Minibinder variants against Caloramator shikimate kinase

Target, shikimate kinase from Caloramator: MKNISLIGMPGCGKTTIGRILAEGLGYYFVDLDEYIENKCGMRIDYIFENLGEKFFRKLESESLKEIIAGSKKVIATGGGVITVEENIKILRENSLVFYIKRDLKDILKDIDIEKRPLLKDNHNAIYELYNKRHKIYQKCAHFLVINDKSAYETAKHIMMIVRREV

Starting minibinder: SLEKELKKLAKKVAKYLEKAEKKHGKDSLEAKVLRALYRLAKDGGTKKSRKDYKKAKKKYVEESFNDADVAKLLLAQLRIEKRYPKRFSDNN

Co-folded model of the target and the binder:
């Protein structure tokens, strides 16, 4: 049995959907960003500010390798995890990858910009980020699902796909 | 305490500094940042050692950082800064 990985824009619902999905499947839930913050004892925005993005991406890749080992996990990833090509390979080889797509207007209503270093310029930052990443998310994912109703409905949809792929 | 944490950090840095010098050379950015970190840890984080370390760290993370052990030590020092922010402020 492979792991399940959730990718997508910051604020697309990966953590909330992932927790529901893991509970429904009896899988262990891991949030990659929370894992990194717990391991380092500090917030990601503090790591970015003091050590930079290049440092963070290496830390993120090493953390991904740690958490994706084994099976029966639902992994919520950081929005930038797909910017490192090796991470795409790791995700696809060790999990069934779901791209969770959510309307950018809805993301803007919910997102905490202060916790997202690449979105601190909040005018058009999320649209520019989407334009850079959307096709990469599509390329990385085995499946695309739309989060346009509720996290529960999205998790249910993913669960139906997972059970069909067994 | 800060003194205990810096003493512990100094021991770790000394071990990895010798390795970094052999692996990357004495003039490497790895060796330079670890040397600056060692001085900071040994002298209790004086204004001069903090300034020297900040400069070496900036250059290392911008130009090199290919060593996992160096990365762990930079994170360890950053955790100490977070715990003792007044001791590591730019005005101290």
């Amino acid at each position: 049995m492979k792991n399940i990985s959730l990718i997508g824009m910051p604020g697309c619902g990966k953590t909330t959907i992932g927790r529901i999905l893991a509970e429904g499947l009896g899988y262990y839930f891991v949030d990659l960003d929370e894992y990194i913050e717990n391991k380092c004892g500090m917030r990601i925005d503090y790591i970015f500010e003091n050590l930079g993005e290049k440092f963070f991406r290496k830390l993120e890749s090493e953390s991904l390798k740690e958490i994706i080992a084994g099976s029966k996990k639902v992994i919520a990833t950081g929005g930038g995890v797909i910017t490192v090509e090796e991470n795409i390979k790791i995700l696809r080889e060790n999990s069934l990858v779901f791209y969770i797509k959510r309307d950018l207007k809805d993301i803007l209503k919910d997102i905490d910009i202060e916790k997202r270093p690449l979105l601190k310029d909040n005018h058009n930052a999320i649209y520019e980020l989407y334009n850079k990443r959307h096709k990469i998310y599509q390329k990385c994912a085995h499946f695309l699902v739309i989060n346009d109703k509720s996290a529960y409905e999205t998790a249910k949809h993913i669960m139906m796909i997972v059970r069909r792929e067994v | 305490s800060l003194e205990k944490e810096l003493k512990k950090l100094a021991k770790k840095v000394a071990k990895y500094l010798e390795k970094a010098e052999k692996k990357h050379g004495k003039d490497s950015l790895e060796a330079k940042v670890l040397r600056a970190l060692y001085r900071l840890a040994k002298d209790g984080g004086t204004k001069k050692s903090r300034k020297d370390y900040k400069k070496a760290k900036k250059k290392y993370v911008e130009e090199s950082f290919n060593d996992a052990d160096v990365a762990k030590l930079l994170l360890a020092q950053l955790r100490i800064e977070k715990r003792y922010p007044k001791r590591f402020s730019d005005n101290n």

All structures were predicted, and every binding outcome was computed from their interfaces rather than measured.

1. F65E and L78R together made the starting design a far poorer predicted binder. Binder loop residue F65 had rested against target K54, F55 and K58, while L78, on binder helix 4, had sat among target M42, Y46, N50 and L51. The double mutant could not be placed reliably on the target. Both mutations put charge where a hydrophobic side chain had been, and this step alone could not separate their effects.

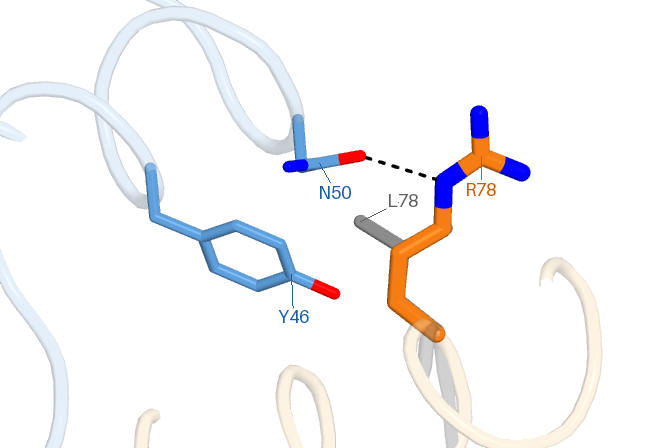
L78R near target Y46 and N50, with the old binder laid onto the new pose, the old side chain gray, the new one orange and target residues blue. Only one of the repeated predictions is pictured each time, with dashes for its possible hydrogen bonds; the text goes by what most predictions agree on, which may be fewer bonds.

2. With L75V, predicted affinity fell below that of the starting design. L75, on binder helix 4, had touched target C40 and F55, and with valine the binding pose became uncertain. Valine is shorter, branches close to the backbone and favors helices less, so it may have been unable to fill the same space.

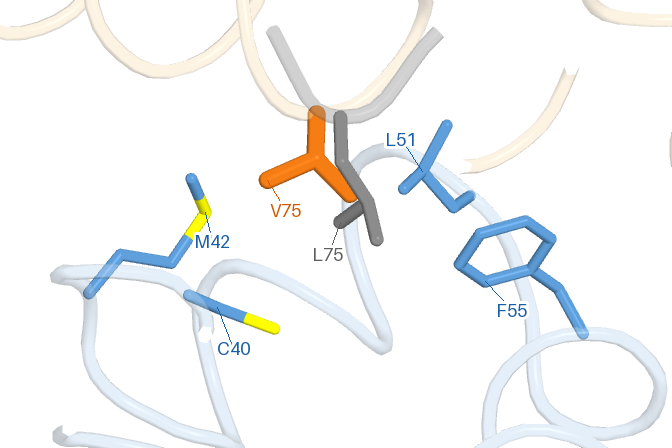
L75V with target C40, M42, L51 and F55.

3. L75M also gave a poorer predicted binder than the starting design, which remained the best design so far. The model was too uncertain to show whether methionine kept the contacts with target C40 and F55. Since both a shorter and a longer hydrophobic side chain fared worse, leucine's shape probably mattered.

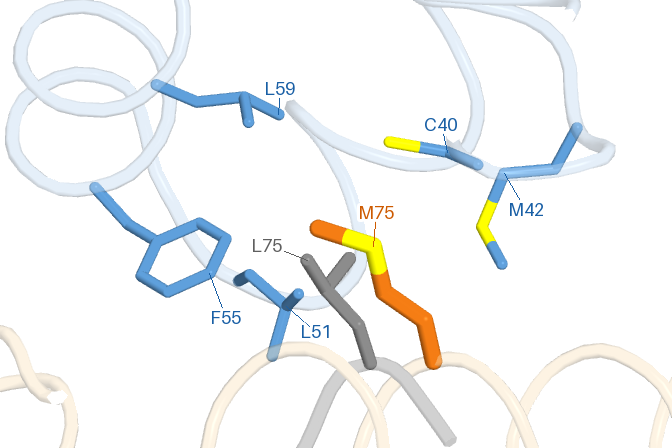
L75M with target C40, M42, L51, F55 and L59.

4. Predicted affinity rose sharply with F65E alone. Where phenylalanine had lain against target K54, F55 and K58, glutamate only grazed K54, and binder L75 gained a contact with target L59. Removing the bulky ring from the loop may have let helix 4 settle better, and a negative charge plausibly suited the nearby target lysines. F65E was carried forward, and its result pointed to L78R as the damaging mutation in step 1.

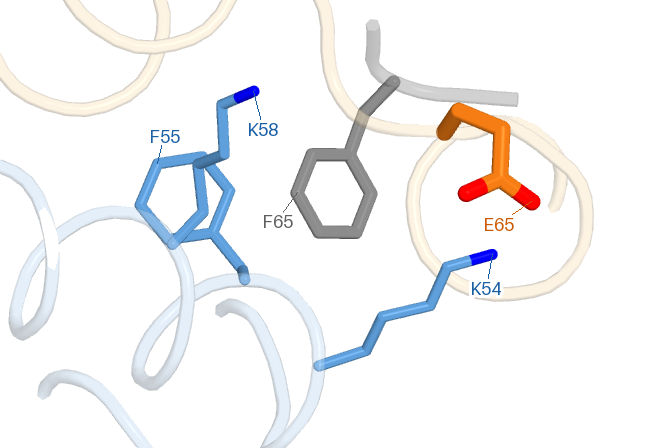
F65E beside target K54, F55 and K58.

5. Adding A68S made the modelled interaction stronger. On binder helix 4, A68 had made only marginal contact with target E62, whereas serine formed a hydrogen bond to it. A hydroxyl offers the carboxylate a partner at little cost in bulk, which likely explained the gain. The best design so far now carried F65E and A68S.

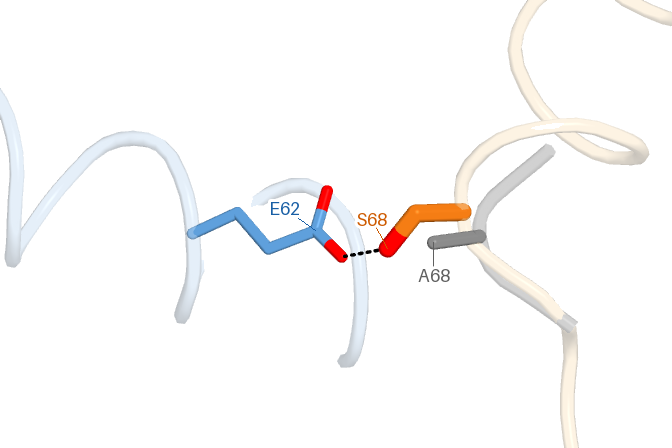
A68S beside target E62.

6. The pair V61W and L78Y caused a large decrease in predicted affinity. V61, on binder helix 3, had leaned on target L51, a residue that binder L78 also touched along with target M42, Y46 and N50. No dependable pose emerged for the mutant. Two large aromatic side chains may have crowded the area around target L51, though neither could be blamed individually.

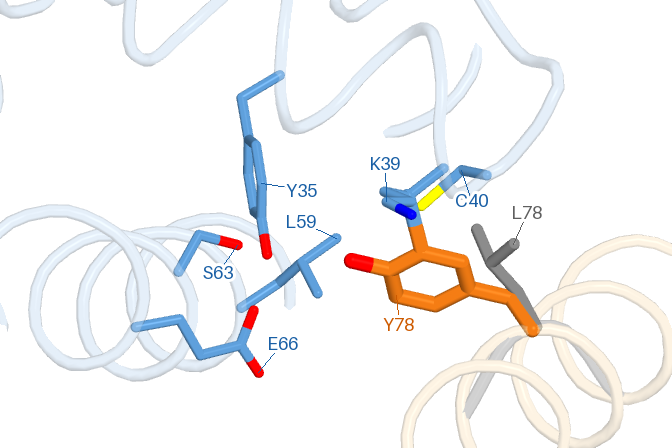
L78Y with target Y35, K39, C40, L59, S63 and E66, the old binder overlaid on the new pose.

7. The L78M variant was expected to be a much weaker binder than the best design so far. Methionine kept leucine's contacts with target M42, Y46, N50 and L51, but the interface shifted elsewhere. Binder K57 left target L51, binder S64 lost its backbone hydrogen bond to target K54, and binder L75 traded target L59 for M42. A new salt bridge between binder E65 and target K54 did not compensate. Leucine's branched shape may have held the surrounding contacts in register.

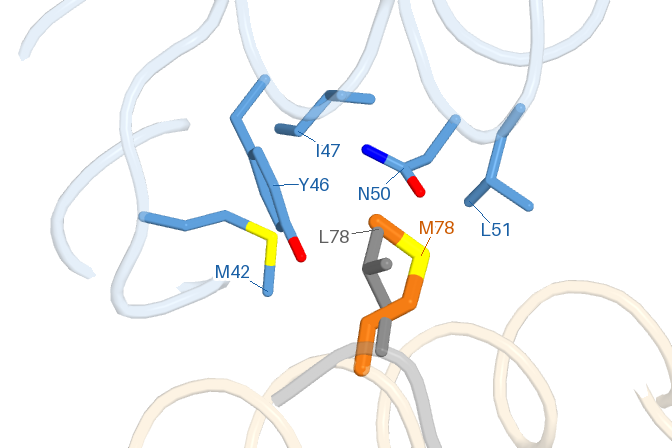
L78M among target M42, Y46, I47, N50 and L51.

8. The modelled interaction got weaker with N66M. This binder loop position lay against target F55 and K58 both before and after the mutation, so the contacts did not explain the decline. A small polar residue may simply have suited the loop better, and N66 was retained.

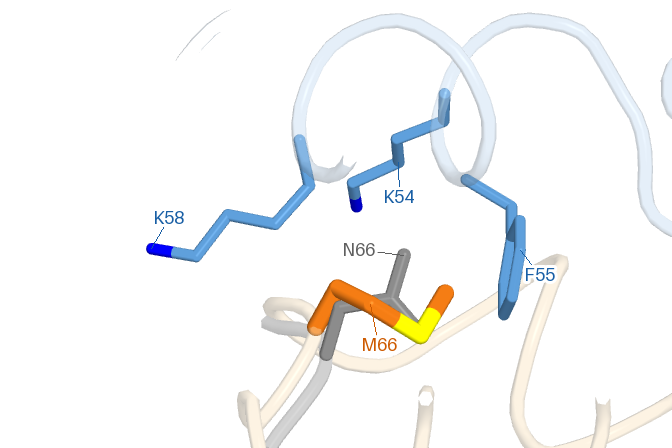
N66M near target K54, F55 and K58.

9. K57R and E65P together yielded a better predicted binder. On binder helix 3, R57 touched target L51 as lysine had. In the loop, P65 settled against target K54 and F55, where glutamate had only skimmed K54. Binder V61 gained contact with target F55, and backbone hydrogen bonds to target K54 now came from binder E62 and E63 in place of S64. Binder N66 gave up its packing against target F55 and K58. Proline may have stiffened the loop in a useful shape, although its share could not be separated from arginine's. Both mutations joined A68S in the best design so far.

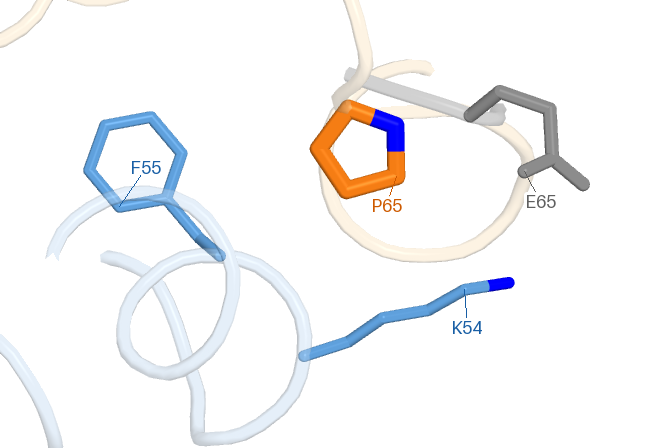
E65P beside target K54 and F55.

10. P65F, which restored the starting residue, lowered predicted affinity. Proline had fitted against target K54 and F55, but phenylalanine only brushed target K58. The backbone hydrogen bonds from binder E62 and E63 to target K54 disappeared, as did a hydrogen bond from binder N66 to target K58. This supported the idea that loop shape mattered more here than a large hydrophobic surface, and P65 stayed.

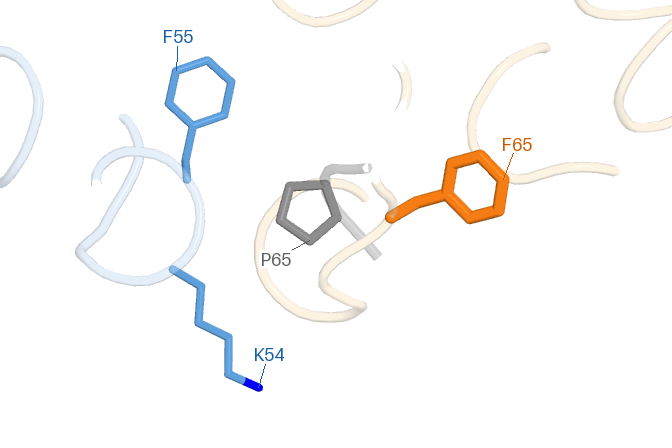
P65F beside target K54 and F55.

11. Predicted affinity fell steeply when R57V was combined with L78K. Binder R57 had reached target L51, and binder L78 had occupied the patch formed by target M42, Y46, N50 and L51. The mutant's position on the target was uncertain. A positive charge on that largely hydrophobic patch was a plausible cause, as in step 1, but shortening binder residue 57 could also have contributed.

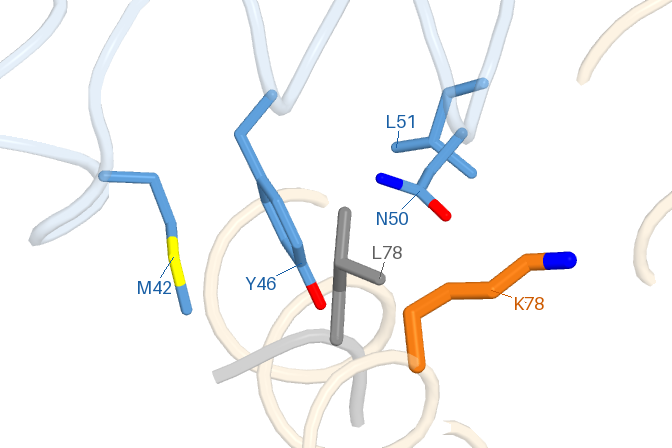
L78K with target M42, Y46, N50 and L51.

12. L75M, this time on the design carrying R57, P65 and S68, made the modelled interaction much weaker. Methionine kept contact with target C40 and F55, lost L59, and reached M42 and I47 instead. The longer, more flexible chain seemed to spread toward other neighbors without reproducing leucine's fit. The direction agreed with step 3, so leucine was preferred in both backgrounds.

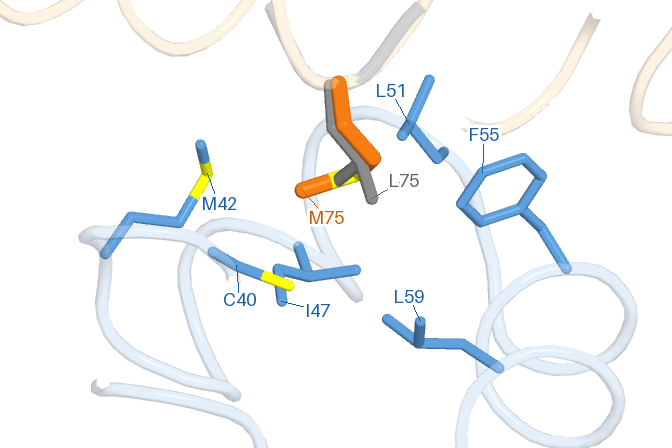
L75M among target C40, M42, I47, L51, F55 and L59.

13. V61Y produced a far poorer predicted binder. Valine on binder helix 3 had bridged target L51 and F55, whereas tyrosine lay along target N50, L51 and G52 and no longer met F55. The ring was probably too large for the space valine had filled, a reading also consistent with the tryptophan variant in step 6.

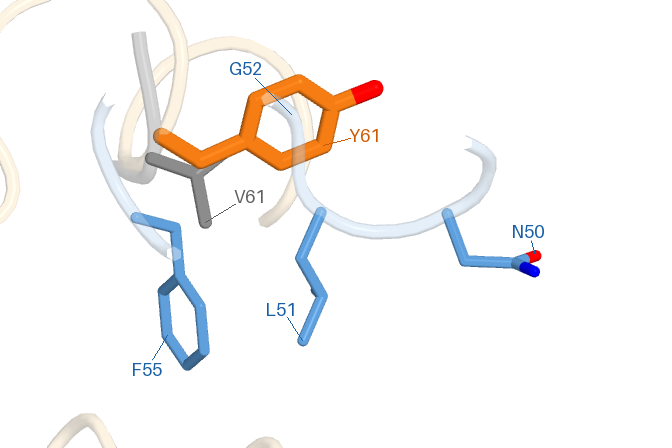
V61Y with target N50, L51, G52 and F55.

14. With L78P, predicted affinity decreased greatly. Leucine's contacts with target M42, Y46, N50 and L51 gave way to a complex too uncertain to interpret. Proline lacks both leucine's reach and the backbone NH used in helical hydrogen bonding, so it may have distorted binder helix 4 as well as leaving the patch uncovered.

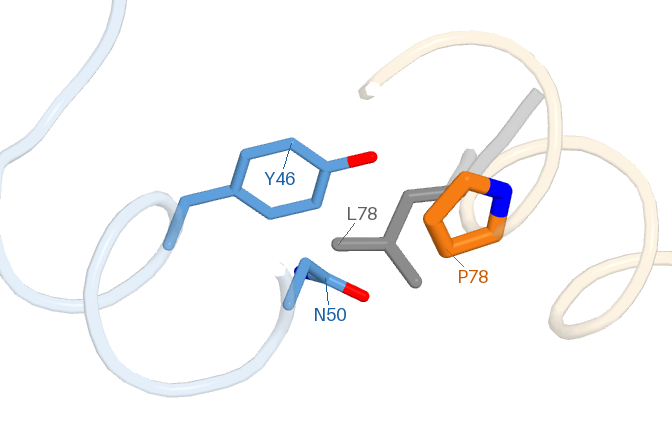
L78P near target Y46 and N50, with the old binder superimposed on the new pose.

15. R79K left predicted affinity about the same. On binder helix 4, R79 had touched target C40 and M42 and formed a hydrogen bond to the C40 backbone. Lysine kept only the M42 contact, while binder L75 picked up target I47. The hydrogen bond therefore appeared dispensable, at least with another long, positively charged side chain in place. The best design so far kept R79.

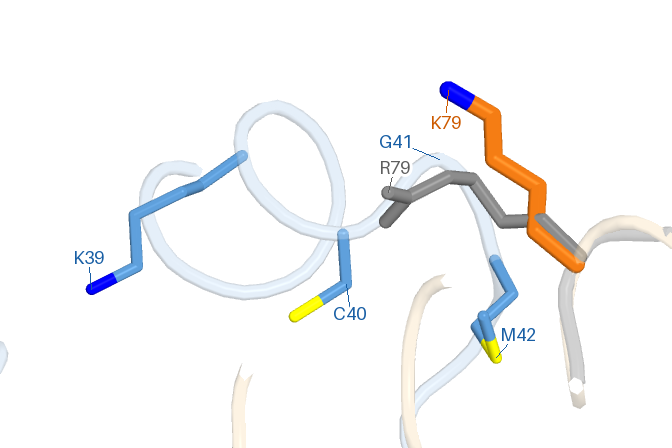
R79K near target K39, C40, G41 and M42.

16. After N91K, the modelled interaction was essentially unchanged. This loop position near the binder's C terminus made no consistent contact with the target as either asparagine or lysine, which probably explained why the added charge mattered so little. The mutation was not carried forward.

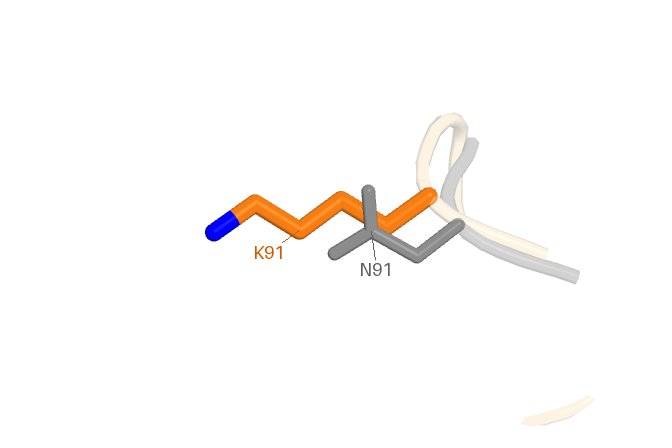
N91K, with no target residue close enough to be drawn.

The best design overall came from step 9. It differed from the start by K57R, F65P and A68S, had a confidently modelled interface, and was expected to be a much stronger binder.

Final minibinder: SLEKELKKLAKKVAKYLEKAEKKHGKDSLEAKVLRALYRLAKDGGTKKSRKDYKKARKKYVEESPNDSDVAKLLLAQLRIEKRYPKRFSDNN

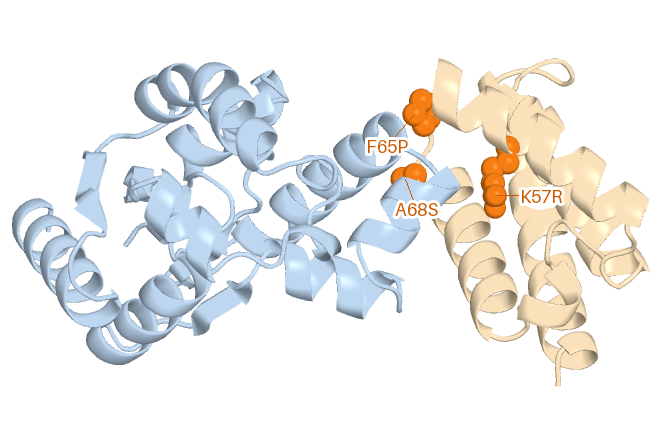
The final complex, with the target pale blue, the binder pale orange and the side chains that differ from the start shown as orange spheres.

Against this target, the predictions favored closely fitting aliphatic side chains over the surface formed by target C40, M42, Y46, L51, F55 and L59. On the binder, that meant leucine at 75 and 78 and a compact valine at 61, accompanied by A71, which was never varied. Long, positively charged residues at binder positions 57, 79 and 82 lay against target L51, M42 and Y46, with arginine and lysine about equal at 79. In the binder loop, the predictions favored proline at 65, with neighboring backbone hydrogen bonds to target K54, and asparagine at 66, bonded to target K58. Serine was preferred to alanine at binder position 68, although its hydrogen bond to target E62 was not among the final model's contacts. The binder changes to avoid, according to the predictions, were phenylalanine at 65, methionine at 66, a large aromatic at 61, valine or methionine at 75, and every replacement tried for L78, even one as mild as methionine.